# Substitutions in a Nanobody Interface Against a Proteus Lipoprotein

The target is a DUF6694 family lipoprotein from Proteus, and the sequence used may be one domain of it. The binder is a nanobody of 114 residues. All structures and outcomes here are computed, and no binding has been measured.

Target sequence: MKKFLTVAVLSLFLIGCGEAKFKASSTDEIKQSMQLMKEELPAEQFAQLQKAVLKAMFEVGSTKGSDQEKQQLFKDKLDGKTAKEIIEMAEKK

Starting nanobody sequence: QVQLQESGGGLVQAGGSLRLSCAASGSIDDYAFVGWYRQAPGKQREFVAISWLGVTDYAGSVKGRFTISRDNAKNTVYLQMNSLEPEDTAVYYCNVWQDGRNYWGQGTQVTVSA

This is the structural model for those sequences.
Amino acid sequence: MKKFLTVAVLSLFLIGCGEAKFKASSTDEIKQSMQLMKEELPAEQFAQLQKAVLKAMFEVGSTKGSDQEKQQLFKDKLDGKTAKEIIEMAEKK
Amino acid sequence: QVQLQESGGGLVQAGGSLRLSCAASGSIDDYAFVGWYRQAPGKQREFVAISWLGVTDYAGSVKGRFTISRDNAKNTVYLQMNSLEPEDTAVYYCNVWQDGRNYWGQGTQVTVSA
């Protein structure tokens, strides 16, 4: 009976894998990230996320630079961030 | 590969309207960013409008007058331009961004006379 608590603790760790992260490297990764985030979020917050990503892309599109520079800037803004972080980023100036 | 061809440009009097079309020859992914840029003589190309997943945004100078839309069945992106001003005179370019690449059309001239 000495190991029941250890097994229960390990089971709880497997449930807590963390929030979905935005992956900005390809259209397929963006699609997969957005589908996962849609499952995590209420509809209103998902709409906020969509607007935040669009705002980031609009800002990138307004810069001068090559396609590679713009792609890197888009990734720098969004890649590896949670939906909450992206929404909060867009709400700041 | 995506090839883009704009149409619908021309000469219009101030206050008038034009509808630009951008026909794509390849498939545009539902998750692609689609947009319009413009370049006036002697100026840098500037961002006009963008659409993604049913949401849109616009440059401040065109907000409320221009509308981007997309018809996936026709594989076509549109820019409806209302209340045109002489300052809107430019070559207008369709743009699709997907998989880290920008695809551009050839441009269509819009000229707004006073």
């Amino acid at each position: 009976m000495k190991k029941f608590l250890t097994v229960a603790v390990l089971s709880l760790f497997l449930i807590g894998c963390g929030e979905a992260k935005f992956k900005a490297s390809s259209t397929d990764e963006i699609k997969q990230s957005m589908q996962l985030m849609k499952e995590e979020l209420p509809a209103e917050q998902f709409a906020q996320l969509q607007k935040a990503v669009l705002k980031a892309m609009f800002e990138v599109g307004s810069t001068k630079g090559s396609d590679q520079e713009k792609q890197q800037l888009f990734k720098d803004k969004l890649d590896g961030k949670t939906a909450k972080e992206i929404i909060e980023m867009a709400e700041k100036k | 590969q995506v090839q883009l061809q704009e149409s619908g440009g021309g000469l219009v009097q101030a206050g008038g309207s034009l509808r630009l079309s951008c026909a794509a020859s390849g498939s545009i992914d539902d998750y692609a960013f689609v947009g319009w840029y413009r370049q006036a003589p002697g100026k840098q190309r500037e961002f006009v409008a963008i659409s993604w997943l049913g949401v849109t945004d616009y440059a401040g100078s065109v907000k409320g007058r221009f509308t981007i839309s997309r018809d996936n069945a026709k594989n076509t992106v549109y820019l409806q331009m209302n209340s045109l001003e002489p300052e809107d005179t430019a070559v207008y370019y369709c743009n699709v961004w997907q998989d880290g690449r920008n695809y551009w059309g050839q441009g269509t001239q819009v000229t707004v006379s006073a």

Residues are numbered sequentially along each chain, so nanobody positions do not follow a standard antibody scheme.

The site on the target is mostly helical. Its nonpolar part includes Met34, Val53, Leu54, Met57, Phe58 and Phe74. Around these lie polar and charged residues, among them Lys31, Gln50, Lys51, Lys55, Asp67, Lys70 and Gln71, while Ser26 and Lys64 sit in loops. A binder therefore meets greasy surface and a largely basic rim together. Each step below is compared with the best design so far, which at first is the starting nanobody.

## I50Y, T56Y and W97M

This step changes Ile50 and Thr56 in CDR2 and Trp97 in CDR3. The triple variant is predicted to bind far worse, so the starting nanobody is kept. Ile50 had packed against the target's Leu54, Met57 and Phe58, and Trp97 against Met57, Gln71 and Phe74; Thr56 only grazed Leu54. In the new model Tyr50 hydrogen-bonds to Gln50, the backbone of Tyr56 bonds to Lys38, and Met97 rests on Leu54. Because the whole binding pose shifts, the loss cannot be assigned to any one substitution.

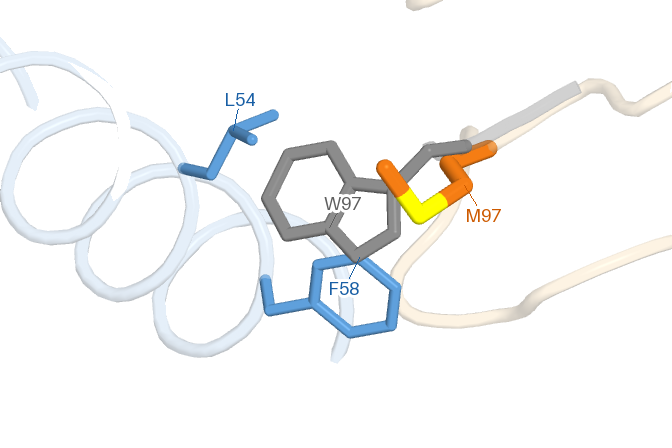
Close-up of W97M with the target's Leu54 and Phe58 in blue, the old side chain in gray and the new one in orange; the old binder is laid onto the new pose. In every panel, a dashed line is a polar contact in that particular model; the text counts only contacts that most of the models share.

## Y31F

Tyr31, in CDR1, becomes Phe, which removes one hydroxyl group. The predicted change is negligible, and the best design so far stays as it was. Both side chains pack against the target's Lys31 and Met34, and the binder's Phe33 adds contact with Leu54. The hydroxyl made no listed hydrogen bond to the target, which probably explains why its removal costs so little.

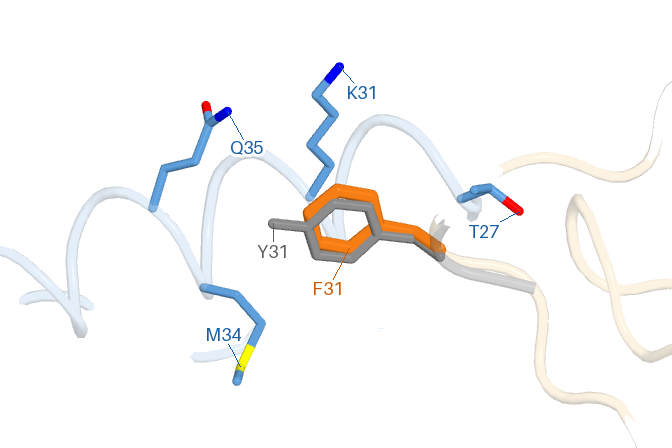
Close-up of Y31F with the target's Thr27, Lys31, Met34 and Gln35.

## D57F and D99S

One substitution falls in CDR2 and the other in CDR3. Together they bring a large predicted loss, and neither is carried forward. Asp57 had made only slight contact with the target's Leu54 and Phe58. Asp99 had held Thr27 through hydrogen bonds from both its backbone and its side chain. The variant's modelled placement is too uncertain for its new contacts to be read, so the pair leaves open which change does the harm.

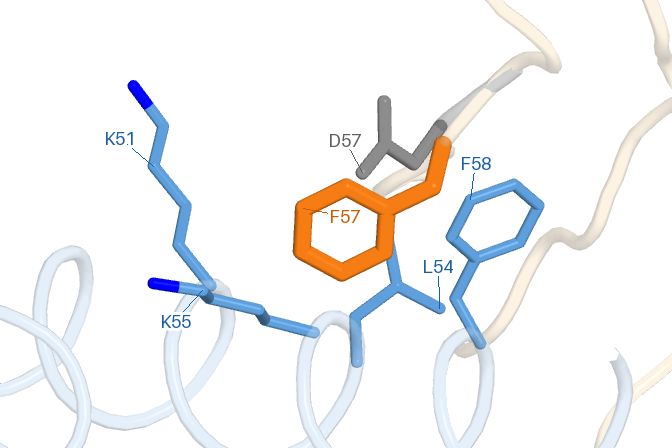
Close-up of D57F with the target's Lys51, Leu54, Lys55 and Phe58, the variant being laid onto the earlier design's pose.

## F33L

Here Phe33 in CDR1 is replaced by Leu, alone. The variant is predicted to bind far worse, and Phe33 is retained. The aromatic ring had packed against Val53, Met57 and Phe74 of the target, whereas Leu33 keeps only Met57. Elsewhere the binder's Phe47 loses Gly61 and Ile50 loses Met57, although Trp52 and Leu53 each pick up a methionine contact. Leu is nonpolar too, so the likely problem is its smaller size and missing ring.

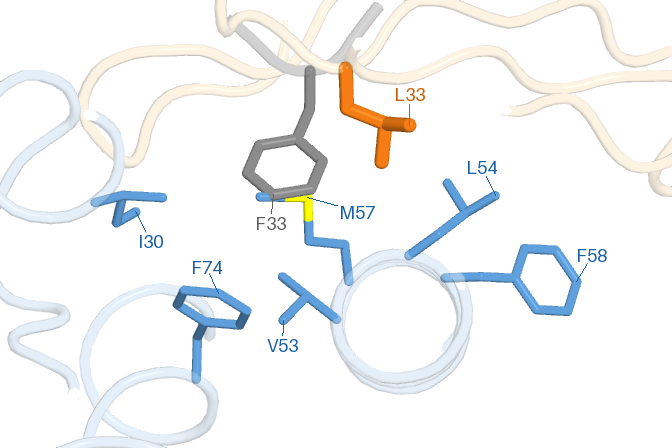
Close-up of F33L with the target's Ile30, Val53, Leu54, Met57, Phe58 and Phe74.

## D57Y and Q98E

Asp57 in CDR2 becomes Tyr, and Gln98 in CDR3 becomes Glu. The pair yields a predicted gain and becomes the best design so far. Where Asp57 had barely reached the target, Tyr57 packs against Lys51, Leu54, Lys55 and Phe58. Residue 98 remains at the margin, brushing Thr27 before and after. The broad aromatic side chain plausibly helps by covering nonpolar surface that Asp left exposed, but the two substitutions were not separated.

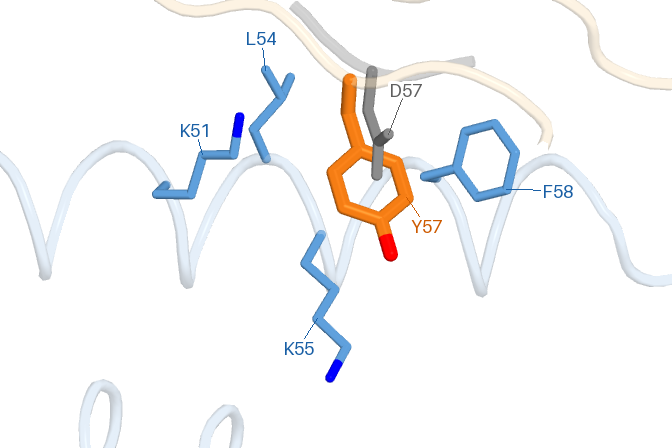
Close-up of D57Y with the target's Lys51, Leu54, Lys55 and Phe58.

## L53V

Leu53, in CDR2, is shortened to Val. This variant is predicted to bind better and replaces the best design so far. The backbone of Leu53 had hydrogen-bonded to the target's Gln50; Val53 of the binder instead packs against that residue. The neighboring Trp52 gains contact with Leu54, while Thr56 loses a backbone hydrogen bond to Lys51. With contacts both won and lost, the model does not clearly explain the improvement.

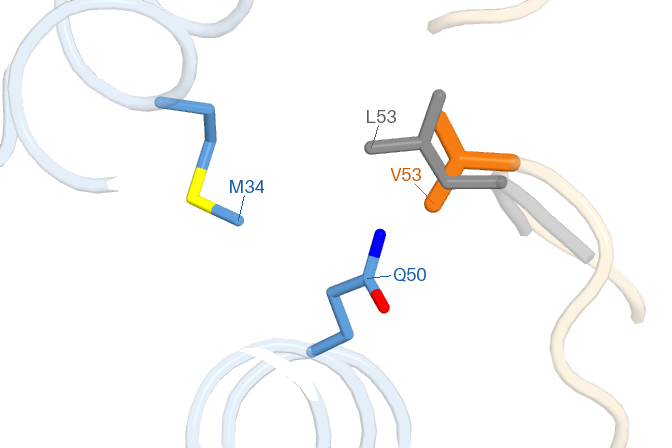
Close-up of L53V with the target's Met34 and Gln50.

## D29S, A32V and W52R

Two of these substitutions lie in CDR1, and W52R lies in CDR2. The trio is predicted to bind better and is carried forward as the best design so far. Asp29 had packed against Thr27 of the target while sitting near the binder's own Asp28; Ser29 has no lasting target contact. Val32, like Ala32, only skims Thr27. Trp52 had packed against Met34, Gln50, Val53 and Leu54, but Arg52 makes only light contact with Ile30, Lys31, Met34 and Leu54. The backbone bond from Thr56 to Lys51 returns, and the binder's Val53 gives up its packing on Gln50. Removing one of two adjacent negative charges may help, yet the listed contacts mostly shrink and do not account for the gain.

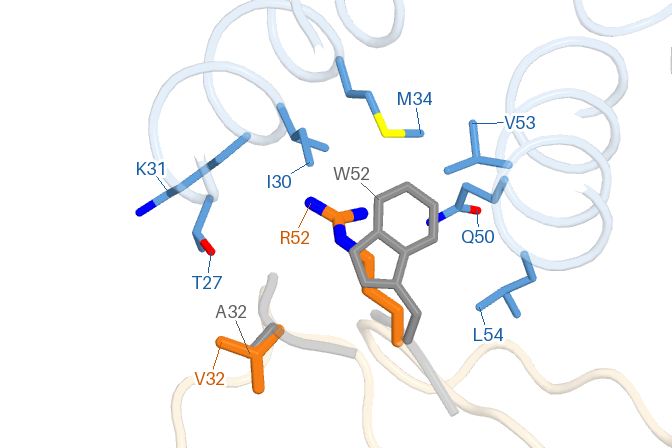
Close-up of W52R and A32V with the target's Thr27, Ile30, Lys31, Met34, Gln50, Val53 and Leu54.

## I50P and Y57F

Both substitutions are in CDR2. A large predicted loss follows, and the best design so far is unchanged. Ile50 had packed against the target's Leu54, Met57 and Phe58, and Tyr57 against Leu54, Lys55 and Phe58. No reliable placement emerges for the variant, so its contacts are unknown. Proline restricts the backbone and may disturb the loop, but the effect of Y57F is not isolated.

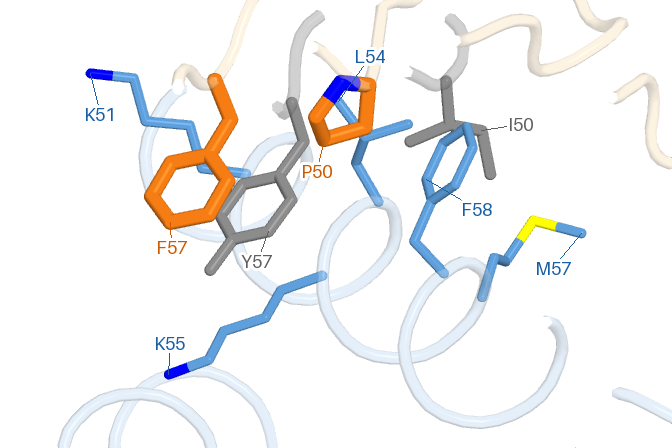
Close-up of Y57F and I50P with the target's Lys51, Leu54, Lys55, Met57 and Phe58.

## D99Y

Asp99 in CDR3 becomes Tyr. On its own, the substitution is predicted to bind worse, so Asp99 remains. Its hydrogen bonds to Thr27 of the target, from backbone and side chain, disappear. Tyr99 instead bonds to the backbone of Ala24 and packs against Ala24, Ser25, Ser26, Gln71 and Phe74. Asn102 also loses its backbone bond to Asp67. The new packing apparently does not repay the lost polar contacts.

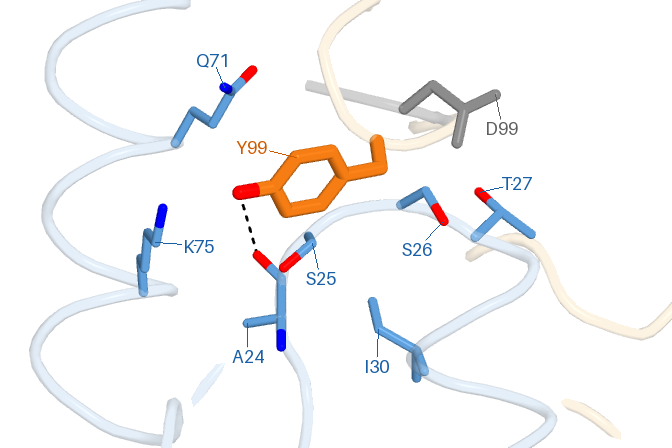
Close-up of D99Y with the target's Ala24, Ser25, Ser26, Thr27, Ile30, Gln71 and Lys75.

## S51I, Y58F and N102S

Two CDR2 positions and one in CDR3 change together. The variant is predicted to bind about as well as the best design so far, which is kept. Residue 51 merely touches Leu54 of the target, and residue 58 merely touches Phe58, before and after. Asn102 had bonded to Asp67 through backbone and side chain and packed against it; Ser102 keeps both kinds of bond but not the packing. Ser is also polar, which may be why the swap is tolerated.

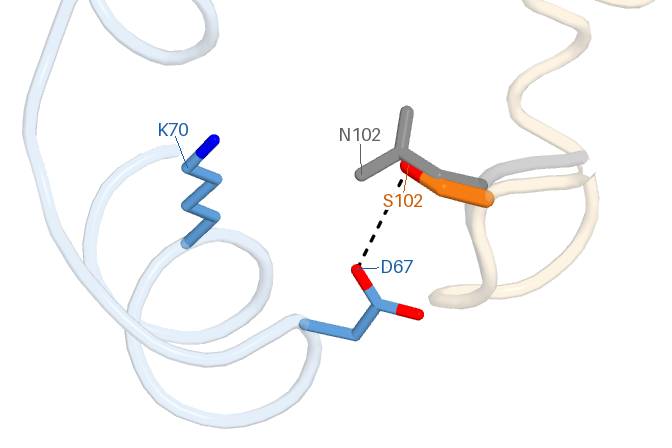
Close-up of N102S with the target's Asp67 and Lys70.

## D99N

This step returns to Asp99, now replaced by Asn. No meaningful change is predicted, and Asp99 stays. Asn99 reproduces the whole set of hydrogen bonds to the target's Thr27, from backbone and side chain alike. The polar contact therefore seems to matter more here than the negative charge.

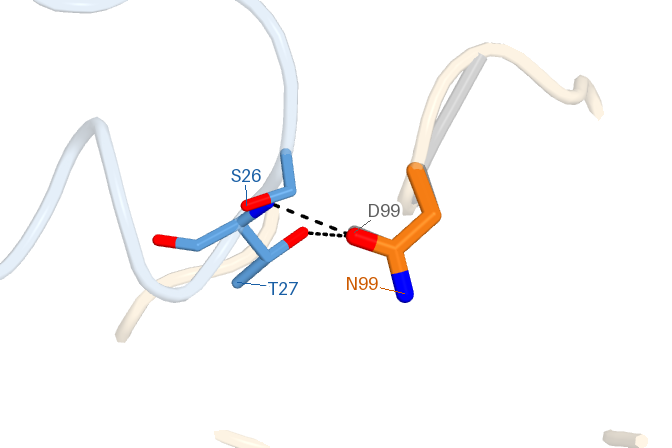
Close-up of D99N with the target's Ser26 and Thr27.

## R52F and Y57D

Arg52 becomes Phe and Tyr57 reverts to Asp, both in CDR2. Predicted binding falls sharply, and the best design so far stands. Phe52 packs against Ile30, Met34 and Val53 of the target, where Arg52 had made only light contact. Asp57, however, just touches Leu54, giving up Tyr57's packing on Leu54, Lys55 and Phe58. The framework also suffers: Tyr37 loses its hydrogen bond to the backbone of Gly61, and Phe47 loses its packing there. These losses may outweigh what Phe52 gains, though the pair does not reveal which substitution drives them.

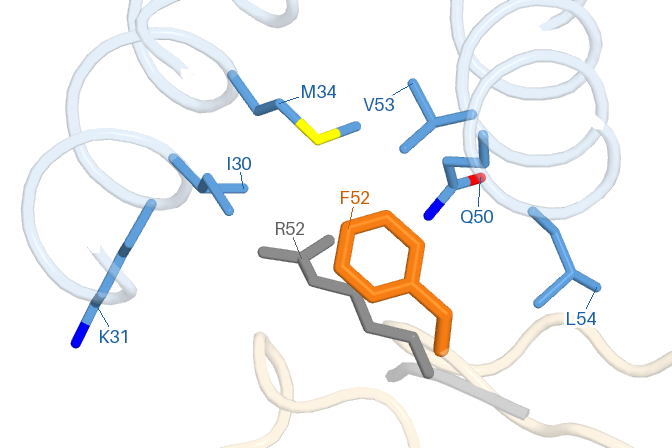
Close-up of R52F with the target's Ile30, Lys31, Met34, Gln50, Val53 and Leu54.

## Y57H and A59K

Tyr57 is exchanged for His, and nearby Ala59 for Lys. This combination is predicted to bind far worse and is not carried forward. Tyr57 had packed against Leu54, Lys55 and Phe58 of the target, while Ala59 only brushed Phe58. The variant cannot be placed with confidence. An added positive charge near the target's lysines could be unfavorable, but the model cannot separate that from the loss of Tyr57.

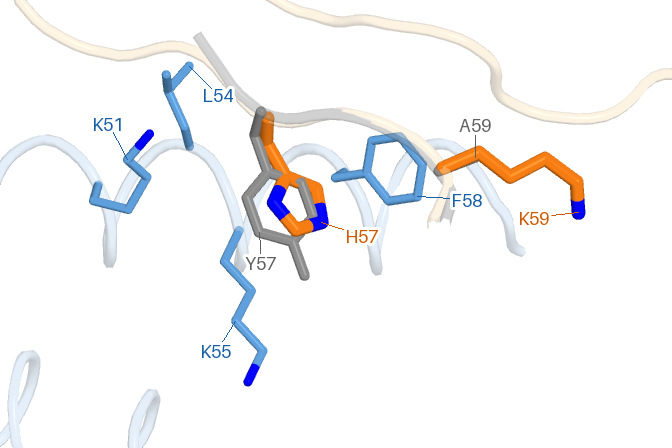
Close-up of Y57H and A59K with the target's Lys51, Leu54, Lys55 and Phe58, the variant being laid onto the earlier design's pose.

## R52S and Y58S

Ser replaces Arg52 and Tyr58, both in CDR2. The result is a large predicted loss, leaving the best design so far in place. Ser52 touches Met57 of the target instead of the residues Arg52 had grazed, and Ser58 loses even the slight contact Tyr58 had with Phe58. Meanwhile Phe33 no longer packs on Val53, Phe47 no longer packs on Gly61, and Thr56 drops its backbone bond to Lys51. Two large side chains become small ones, which may loosen the surrounding packing, but their shares in the loss are unresolved.

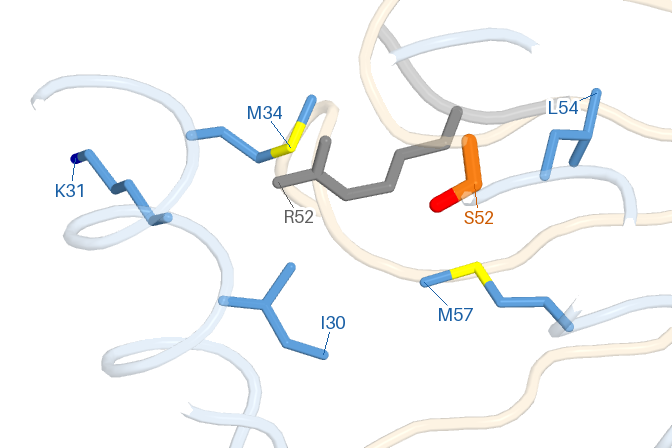
Close-up of R52S with the target's Ile30, Lys31, Met34, Leu54 and Met57.

## Y57G, E98R and R101S

One CDR2 and two CDR3 positions change here. The triple variant is predicted to bind far worse, and the best design so far persists. Gly57 has no side chain to replace Tyr57's packing on Leu54, Lys55 and Phe58, a likely contributor to the loss. Glu98 and Arg101 had only grazed the target, at Thr27 and Asp67 respectively. The new placement is unreliable, so the three effects cannot be disentangled.

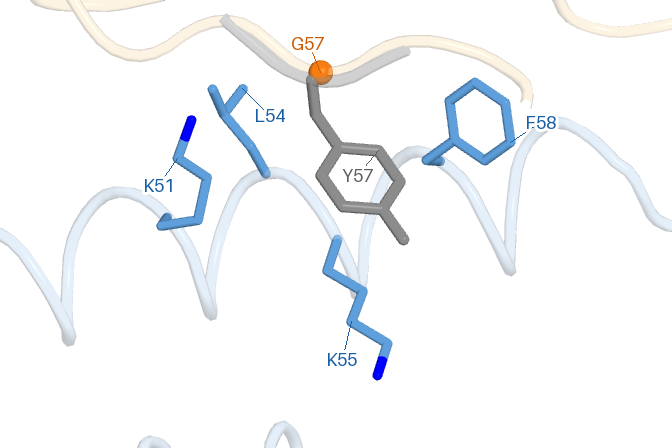
Close-up of Y57G with the target's Lys51, Leu54, Lys55 and Phe58, the variant being laid onto the earlier design's pose.

## Y57W

Tyr57 becomes Trp, with nothing else altered. Predicted binding is essentially level, and Tyr57 is retained. Trp57 packs against the target's Leu54, Lys55 and Phe58 as Tyr57 did, and reaches Lys51 as well. Both are large aromatic side chains, which probably explains why they are interchangeable here.

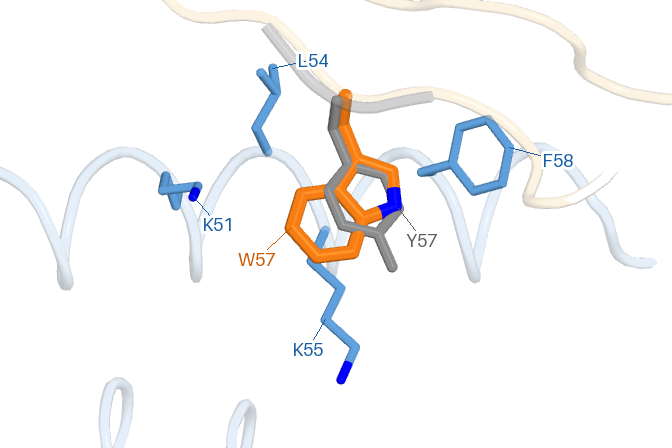
Close-up of Y57W with the target's Lys51, Leu54, Lys55 and Phe58.

## The Best Design Overall

The best design overall is the one reached with D29S, A32V and W52R, which also carries D57Y, Q98E and L53V. It is predicted to bind far better than the starting nanobody, and its modelled interface is confident.

Best nanobody sequence: QVQLQESGGGLVQAGGSLRLSCAASGSISDYVFVGWYRQAPGKQREFVAISRVGVTYYAGSVKGRFTISRDNAKNTVYLQMNSLEPEDTAVYYCNVWEDGRNYWGQGTQVTVSA

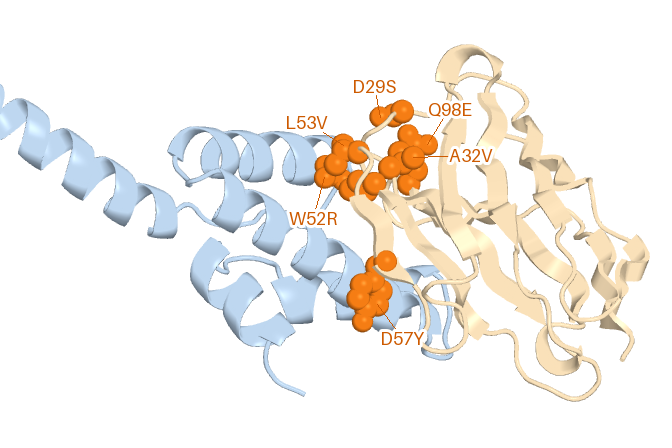
The whole final complex, with the target in pale blue, the binder in pale orange and the side chains that differ from the start as orange spheres.

## What This Target Wants from a Binder

The predictions favor an aromatic, nonpolar center held in place by polar contacts at its edges. Phe33 is the clearest requirement: it packs among Val53, Leu54, Met57 and Phe74 of the target, and Leu alone in its place is costly. Position 57 favors a large aromatic side chain over Leu54, Lys55 and Phe58. Tyr and Trp are predicted to serve equally well, while Asp, His, Gly and Phe appear only in poor combinations, so their separate costs are uncertain.

Position 99 needs a side chain that can hydrogen-bond to Thr27. Asp and Asn both do so, whereas Tyr loses those bonds and is predicted to bind worse. Position 102 likewise favors a polar residue facing Asp67, with Ser apparently tolerated. At position 31 an aromatic ring suffices, with or without the hydroxyl, and at position 53 Val is favored over Leu for reasons the contacts leave unclear.

Ile50 and Trp97 fill nonpolar parts of the interface and are best kept, although their replacements were tried only alongside other changes. Arg52 belongs to the best design, but its own contribution is also unproven. What the predictions advise against is trimming Phe33, giving up the Thr27 hydrogen bonds for aromatic bulk, and altering several CDR2 contacts at once.